Shaping a minibinder for a DUF669 domain-containing protein

A helical tryptophan offered a broad aromatic face at this site on a DUF669 domain-containing protein from Eubacteriales, alongside strands and lysine-bearing loops. All structures and binding effects described here were model predictions, and experiments might show otherwise.

Target sequence: MSDFENKEIGWDEEINNEGQDFEPLPAGAYEFTVASMERARFQGSEKMAACNMANLELLVTDKDGNERKVFDSLYLNTKAEWRLSQFFLSIGQKKKGEPLRPNWNEVPGSAGKVELIVNSYTDKNGNPKRNNKVSKYLPYEPKKFTAGNF

Starting binder: SDEERRAEILREVFLEAMIERGRLAEGAEMSPPQRELYEIFVDVFEAYDAGSRRPLDSAAPEAEFTERARLFVNSMLDEILDQ

Predicted starting complex, target first:
Amino acid sequence: MSDFENKEIGWDEEINNEGQDFEPLPAGAYEFTVASMERARFQGSEKMAACNMANLELLVTDKDGNERKVFDSLYLNTKAEWRLSQFFLSIGQKKKGEPLRPNWNEVPGSAGKVELIVNSYTDKNGNPKRNNKVSKYLPYEPKKFTAGNF
Amino acid sequence: SDEERRAEILREVFLEAMIERGRLAEGAEMSPPQRELYEIFVDVFEAYDAGSRRPLDSAAPEAEFTERARLFVNSMLDEILDQ
Repeated sequence: MSDFENKEIGWDEEINNEGQDFEPLPAGAYEFTVASMERARFQGSEKMAACNMANLELLVTDKDGNERKVFDSLYLNTKAEWRLSQFFLSIGQKKKGEPLRPNWNEVPGSAGKVELIVNSYTDKNGNPKRNNKVSKYLPYEPKKFTAGNF
Repeated sequence: SDEERRAEILREVFLEAMIERGRLAEGAEMSPPQRELYEIFVDVFEAYDAGSRRPLDSAAPEAEFTERARLFVNSMLDEILDQ
């Protein structure tokens, strides 16, 4: 049985197939590239002051070629500086023990490694949903043929 | 309340992570610098976790929240303390 027949949909026809969200990737470590970055503003909460924010869209690929878009935010706030460092170490802009002036224009297209979890939540309509969330960024050494330094 | 239970979990998770790293003796009170780290953990984690919260009406939501918090605090402490 196939849910996707190749037939025309009439202008008056009801659309019932909403498509299927892909299952989230299992928790674990994955390579990623930054597909996009949007500069935004975190409006603050009772506990954390308003600050600039980078909204990341990550493209995550597993060993079998399964791909998922995973979203994360980076808060430009001194309380979260450790996480900024973690991210920039992963994409290769930062080295341990050295200060960094981030090059935000080079963030899209950068590659790194990320640990994901499976997050379960209830949406505004009360429906159970699952997605991936970033647990942390990991050190990454991109594959390259400097292994020719035989 | 759920909020009280979450706060209790966050404190327990932080203390456990500090004890595991030998930075706090079991049963000891946090020093002022350790309390500052704890507050950073709570403040930043809550910002990241705001969209993930579920009612703590069964064992699964509580276990999931605890695991997210444990992963977060260990990531933070590894970065801040073990550099």

In the 83-residue binder, helix 3 laid Phe72, Met76, Glu79 and Ile80 against that tryptophan, Trp82, while helix 2 paired Asp43 and Glu46 with target Lys79 and Lys47, respectively. Each variant was compared with its parent sequence, the best design up to that point.

The first variant, Ser52→Val/Phe72→Arg/Ser75→Ile, greatly underperformed in silico. Ser52 in helix 2 had hydrogen-bonded to target Asn119 and Lys133, and Ser75 in helix 3 to target Gln86. The swaps removed both hydroxyls and a ring that met target Trp82, but no reliable pose emerged to show which mattered.

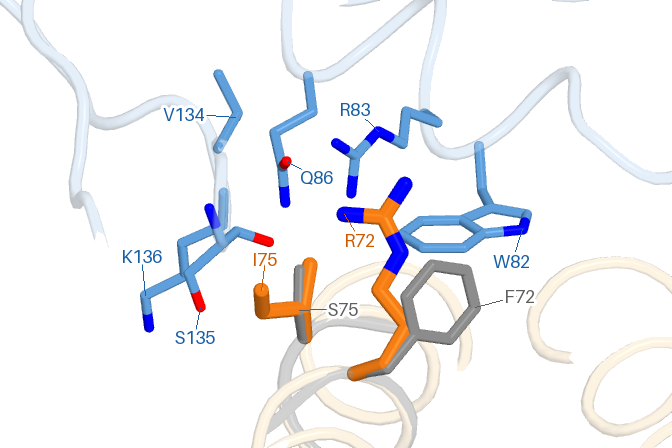
Ser75→Ile/Phe72→Arg is overlaid on the parent pose, with old side chains gray, new ones orange, and target residues including Trp82 and Gln86 blue. The close-ups each come from a single predicted structure, whose polar contacts are dashed; the text counts only contacts that most of the models share.

Ala47→Pro/Asp82→Ala was superior by the score and became the parent sequence. In helix 2, Ala47 had touched target Met48 and Tyr75; proline met Phe42 and Tyr75, its compact ring plausibly suiting these aromatics. Binder Phe72 also gained contact with target Arg83. Binder loop position 82 made no lasting contact either way, though the swaps were not tested separately.

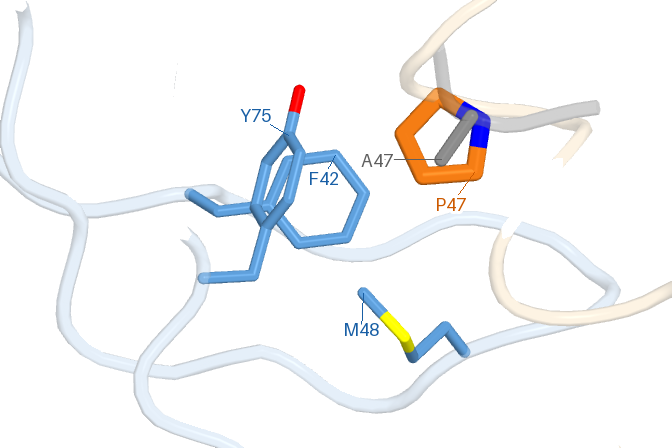
Ala47→Pro is shown with target Phe42, Met48 and Tyr75.

Pro47→Arg/Glu79→Gln was expected to reduce affinity sharply. Arginine put a long, charged chain where proline had met the aromatics, while glutamine neutralized a residue that had hydrogen-bonded to target Gln86. The complex could not be modelled with confidence, so a mismatch at binder position 47 was only an inference.

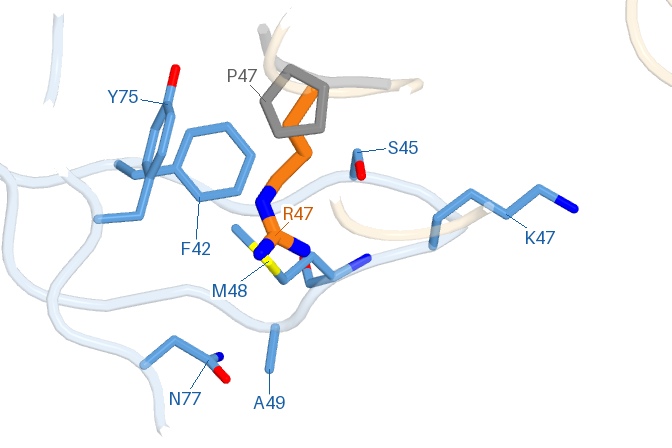
Pro47→Arg is overlaid on the parent pose near target Phe42, Met48 and Tyr75.

By the score, Asp43→Glu/Glu64→Ala/Ser75→Leu was far inferior, and its placement was uncertain. Asp43 had formed a salt bridge with target Lys79, whereas Glu64 in helix 3 had only grazed target Ser120. Leucine could not reproduce the serine hydroxyl's bond to target Gln86, one possible cost among several.

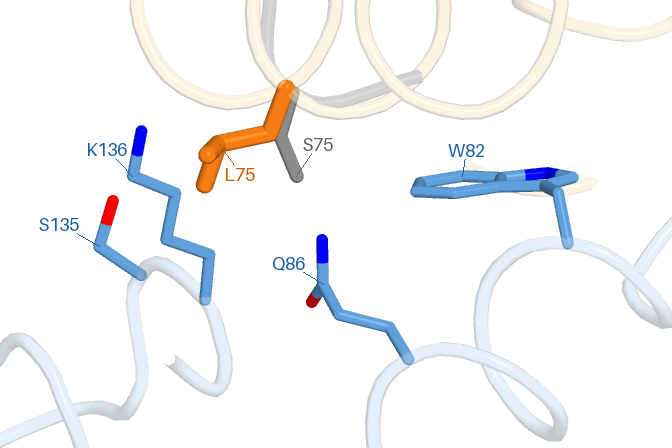
Ser75→Leu is overlaid on the parent pose near target Gln86 and Lys136.

Pro47→Lys/Tyr48→Val underperformed heavily in silico. Tyr48 in helix 2 had rested against target Arg83 and Lys133 and hydrogen-bonded to the Val134 backbone. Valine lacked its reach and hydroxyl, and lysine brought charge toward the target's aromatics. Either might explain the lack of a dependable pose.

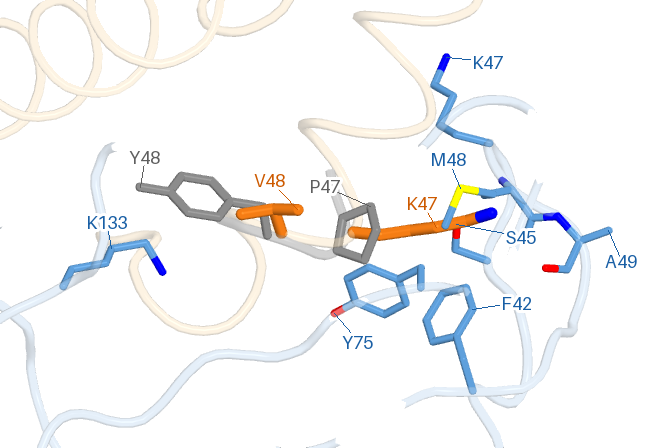
Tyr48→Val/Pro47→Lys is overlaid on the parent pose near target Phe42, Tyr75 and Lys133.

Tyr48→His/Arg68→Leu was expected to reduce affinity greatly. Histidine kept the main-chain hydrogen bond to target Lys133 but lost tyrosine's packing and its bond to target Val134, suggesting that the smaller ring fell short. In helix 3, Leu68 retained contact with target Ile117 and added Lys133, and Glu64 gained a hydrogen bond to target Ser120. These additions evidently did not compensate.

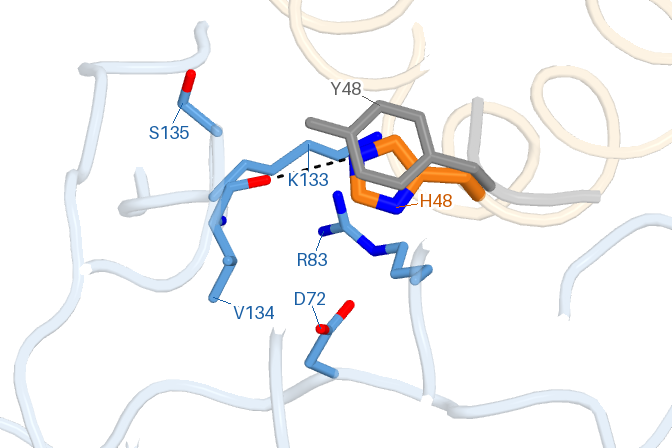
Tyr48→His is shown with target Arg83, Lys133 and Val134.

The variant Ile40→Val/Tyr48→His/Leu71→Phe was much inferior by the score. Valine shortened a helix 2 side chain that had leaned on target Lys79, and phenylalanine enlarged one in helix 3 that had skimmed target Ile117 and Ser135. No convincing complex resulted. Histidine again came under suspicion, although it was never tested alone.

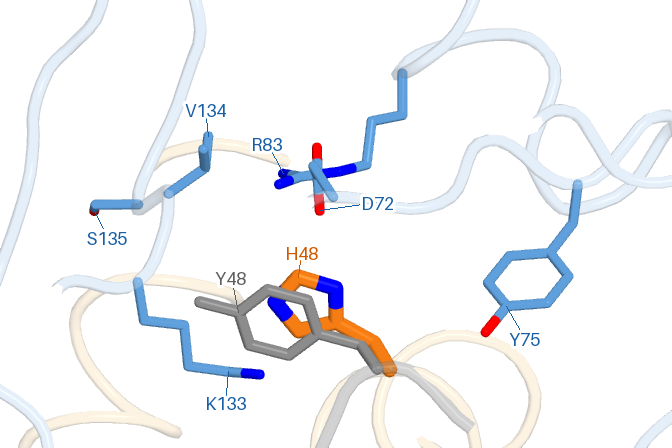
Tyr48→His is overlaid on the parent pose near target Tyr75, Arg83 and Val134.

Glu4→Ala/Ala60→Pro/Arg68→Gln outperformed the parent sequence in silico and was carried forward. Gln68 kept arginine's contact with target Ile117 and added hydrogen bonds to Asn119 and Lys133; a neutral amide probably suited that lysine better than another positive charge. Loop residue Pro60 now brushed target Asn119 and Ser120, and binder Glu64 bonded to the side chain and backbone of Ser120. Position 4 in binder helix 1 remained without stable contact.

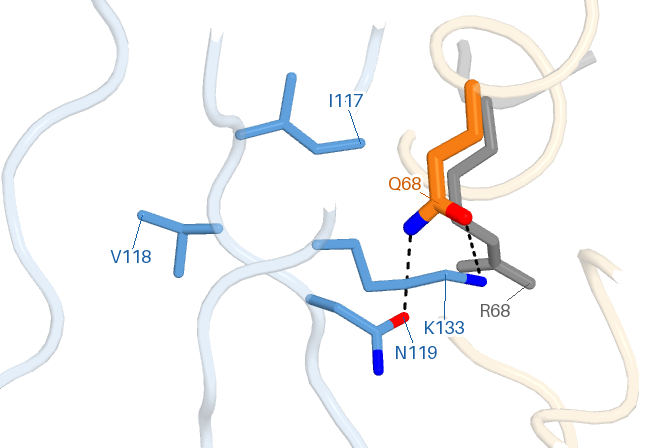
Arg68→Gln is shown with target Ile117, Asn119 and Lys133.

Asp43→Arg/Leu56→Ile/Leu71→Arg was expected to reduce affinity substantially. Arg43 reversed the charge facing target Lys79, probably turning attraction into repulsion. The other swaps reshaped a loop residue that had touched target Tyr121 and added charge near target Ile117. Without a trustworthy pose, their roles stayed unresolved.

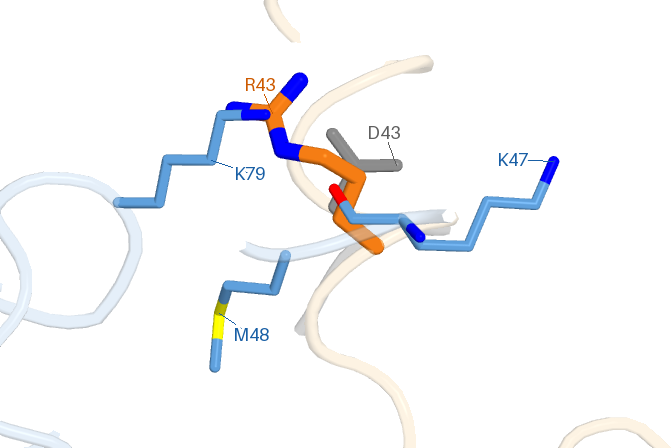
Asp43→Arg is overlaid on the parent pose near target Lys47 and Lys79.

Pro60→Ala/Glu64→Gln proved far inferior by the score, with no well-defined binding position. Alanine may have loosened the loop, and glutamine may have accepted hydrogen bonds from target Ser120 less well than the carboxylate had. Earlier parents had tolerated Ala60, which pointed tentatively toward the loss of Glu64.

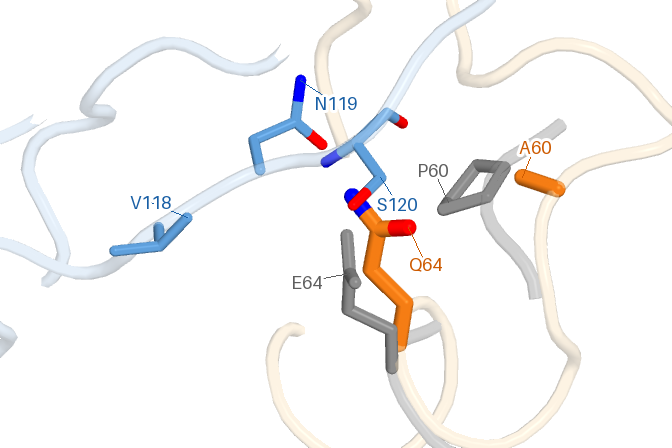
Glu64→Gln/Pro60→Ala is overlaid on the parent pose near target Asn119 and Ser120.

In silico, Val42→Asp/Leu56→Met/Ser75→His underperformed by a wide margin. Val42 in helix 2 had lain against target Lys47, and Leu56 against target Tyr121. Aspartate may have destabilized the helix, or histidine may have crowded target Gln86 and Lys136, but the predicted arrangement was too uncertain to tell.

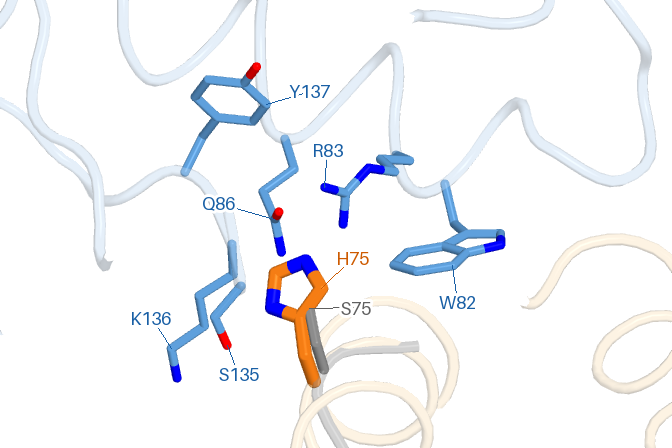
Ser75→His is overlaid on the parent pose near target Trp82, Gln86 and Lys136.

Pro60→Val/Ser75→Arg/Glu79→Phe was expected to reduce affinity severely, and it yielded no credible pose. Besides removing the loop proline, it placed a large cation near target Lys136 and a rigid ring where glutamate had met target Trp82 and Gln86. Both repulsion and crowding were plausible.

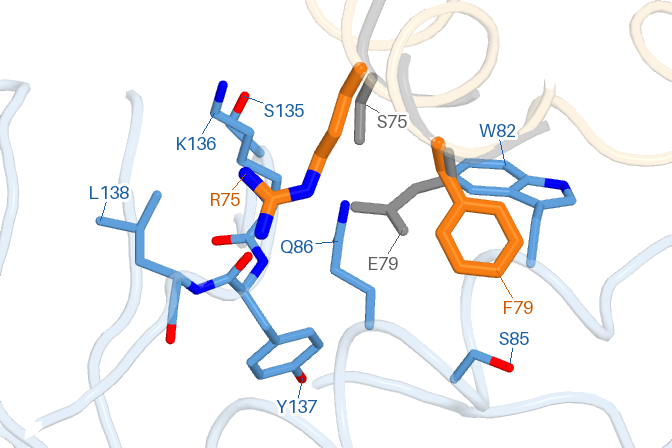
Glu79→Phe/Ser75→Arg is overlaid on the parent pose near target Trp82, Gln86 and Lys136.

The pair Asp57→Glu/Leu71→Val was greatly inferior by the score. Loop residue Asp57 had hydrogen-bonded to the backbone of target Lys124, a geometry that an extra methylene could upset. Leu71 had made only glancing contact, but β-branched valine tends to weaken helices. No reliable complex was available to check either idea.

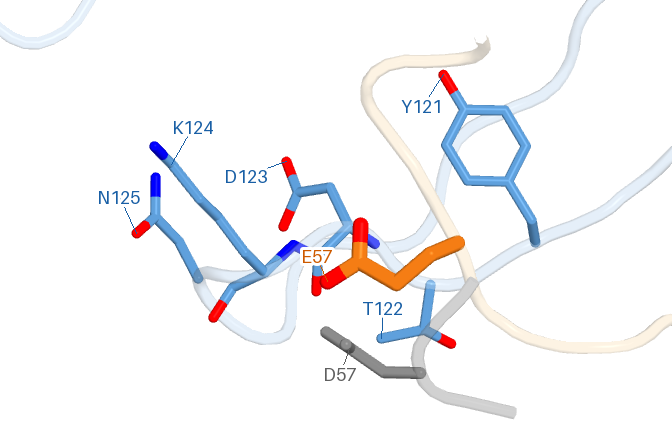
Asp57→Glu is overlaid on the parent pose near target Tyr121, Asp123 and Lys124.

Glu46→Phe/Phe72→Met underperformed badly in silico and could not be placed securely. Glu46 had hydrogen-bonded to target Ser45 beside Lys47, a polar role that phenylalanine could not fill. Methionine kept binder position 72 hydrophobic but gave up a flat ring that probably suited target Trp82.

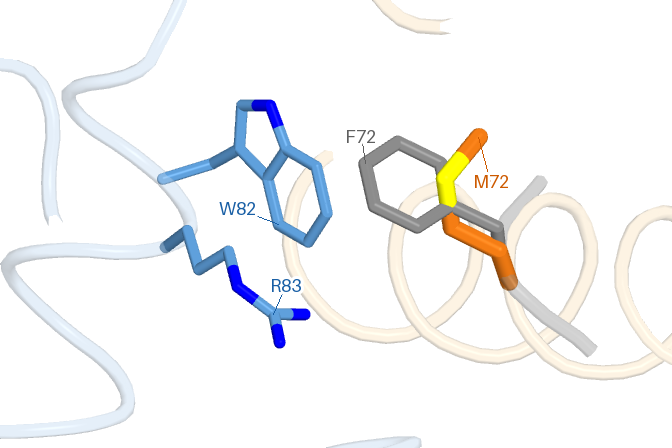
Phe72→Met is overlaid on the parent pose near target Trp82 and Arg83.

Asp43→Glu/Glu79→Leu was inferior by the score, though less drastically. Glu43 preserved the salt bridge to target Lys79 and, like binder Pro47, gained contact with target Met48. Leu79 still touched target Trp82 and Gln86 but lost the hydrogen bond to the latter, while binder Arg54 approached the like-charged target Lys133. These costs may have outweighed the added packing.

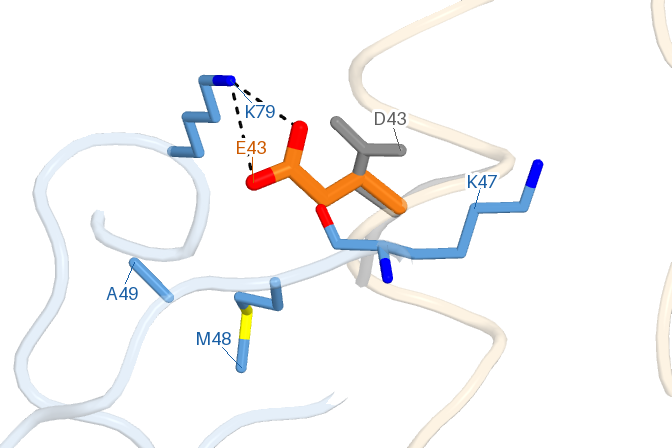
Asp43→Glu is shown with target Lys47, Met48 and Lys79.

Ala59→Pro/Glu79→Met was expected to enhance affinity, and both swaps were kept. Methionine also gave up the hydrogen bond to target Gln86, but it reached Ser85 as well as Trp82 and Gln86; its flexible, unbranched chain may have fitted better than leucine or phenylalanine. Pro59 gained only a faint contact with target Ser120, yet may have ordered the loop: binder Arg53 and Asp57 now met target Tyr121, and binder Ser58 formed a backbone-to-backbone hydrogen bond with target Thr122. Neither swap could be credited alone.

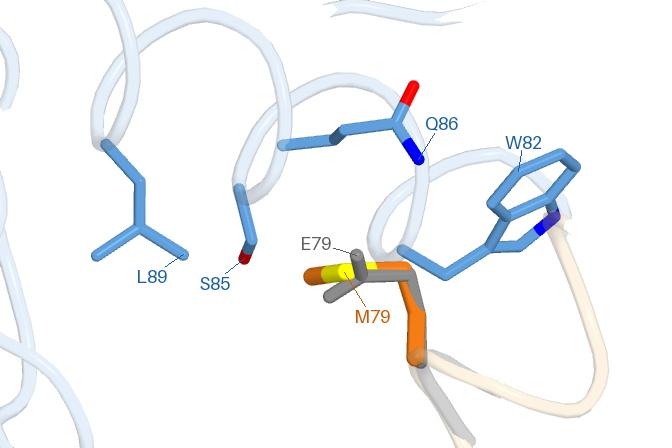
Glu79→Met is shown with target Trp82, Ser85, Gln86 and Leu89.

This variant was the best overall, far superior to the start by the score, and its interface was confidently predicted. It carried Glu4→Ala/Ala47→Pro/Ala59→Pro/Ala60→Pro/Arg68→Gln/Glu79→Met/Asp82→Ala.

Final binder: SDEARRAEILREVFLEAMIERGRLAEGAEMSPPQRELYEIFVDVFEPYDAGSRRPLDSPPPEAEFTEQARLFVNSMLDMILAQ

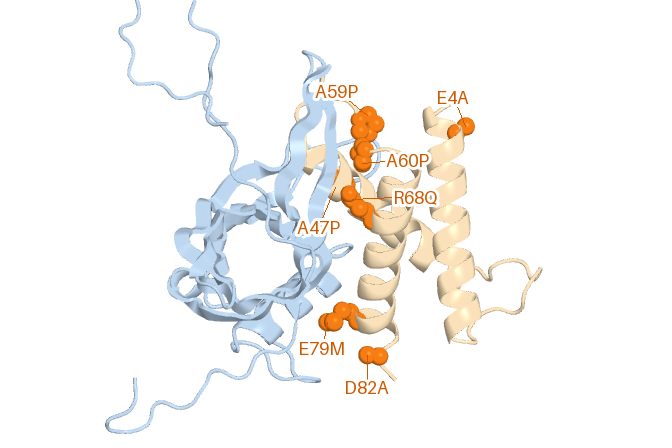
The final complex is shown with the target pale blue, the binder pale orange and side chains changed from the start as orange spheres.

The predictions favored a hydrophobic face against target Trp82, built from binder Phe72, Met76, Met79 and Ile80, with small Ser75 bonding to target Gln86. In helix 2 they favored acidic Asp43 and Glu46 near the target's loop lysines, compact Pro47 against target Phe42 and Tyr75, and Tyr48 reaching the backbone of target Val134. Along the target's strands, they favored hydrogen-bonding Glu64 and Gln68, with a binder loop containing Asp57, Pro59 and Pro60.

The choices to avoid, by these predictions, were positive charge at binder positions 43 or 47, smaller residues at 48, bulkier ones at 75, and loss of the ring at 72. Because every variant combined swaps, each preference remained an inference.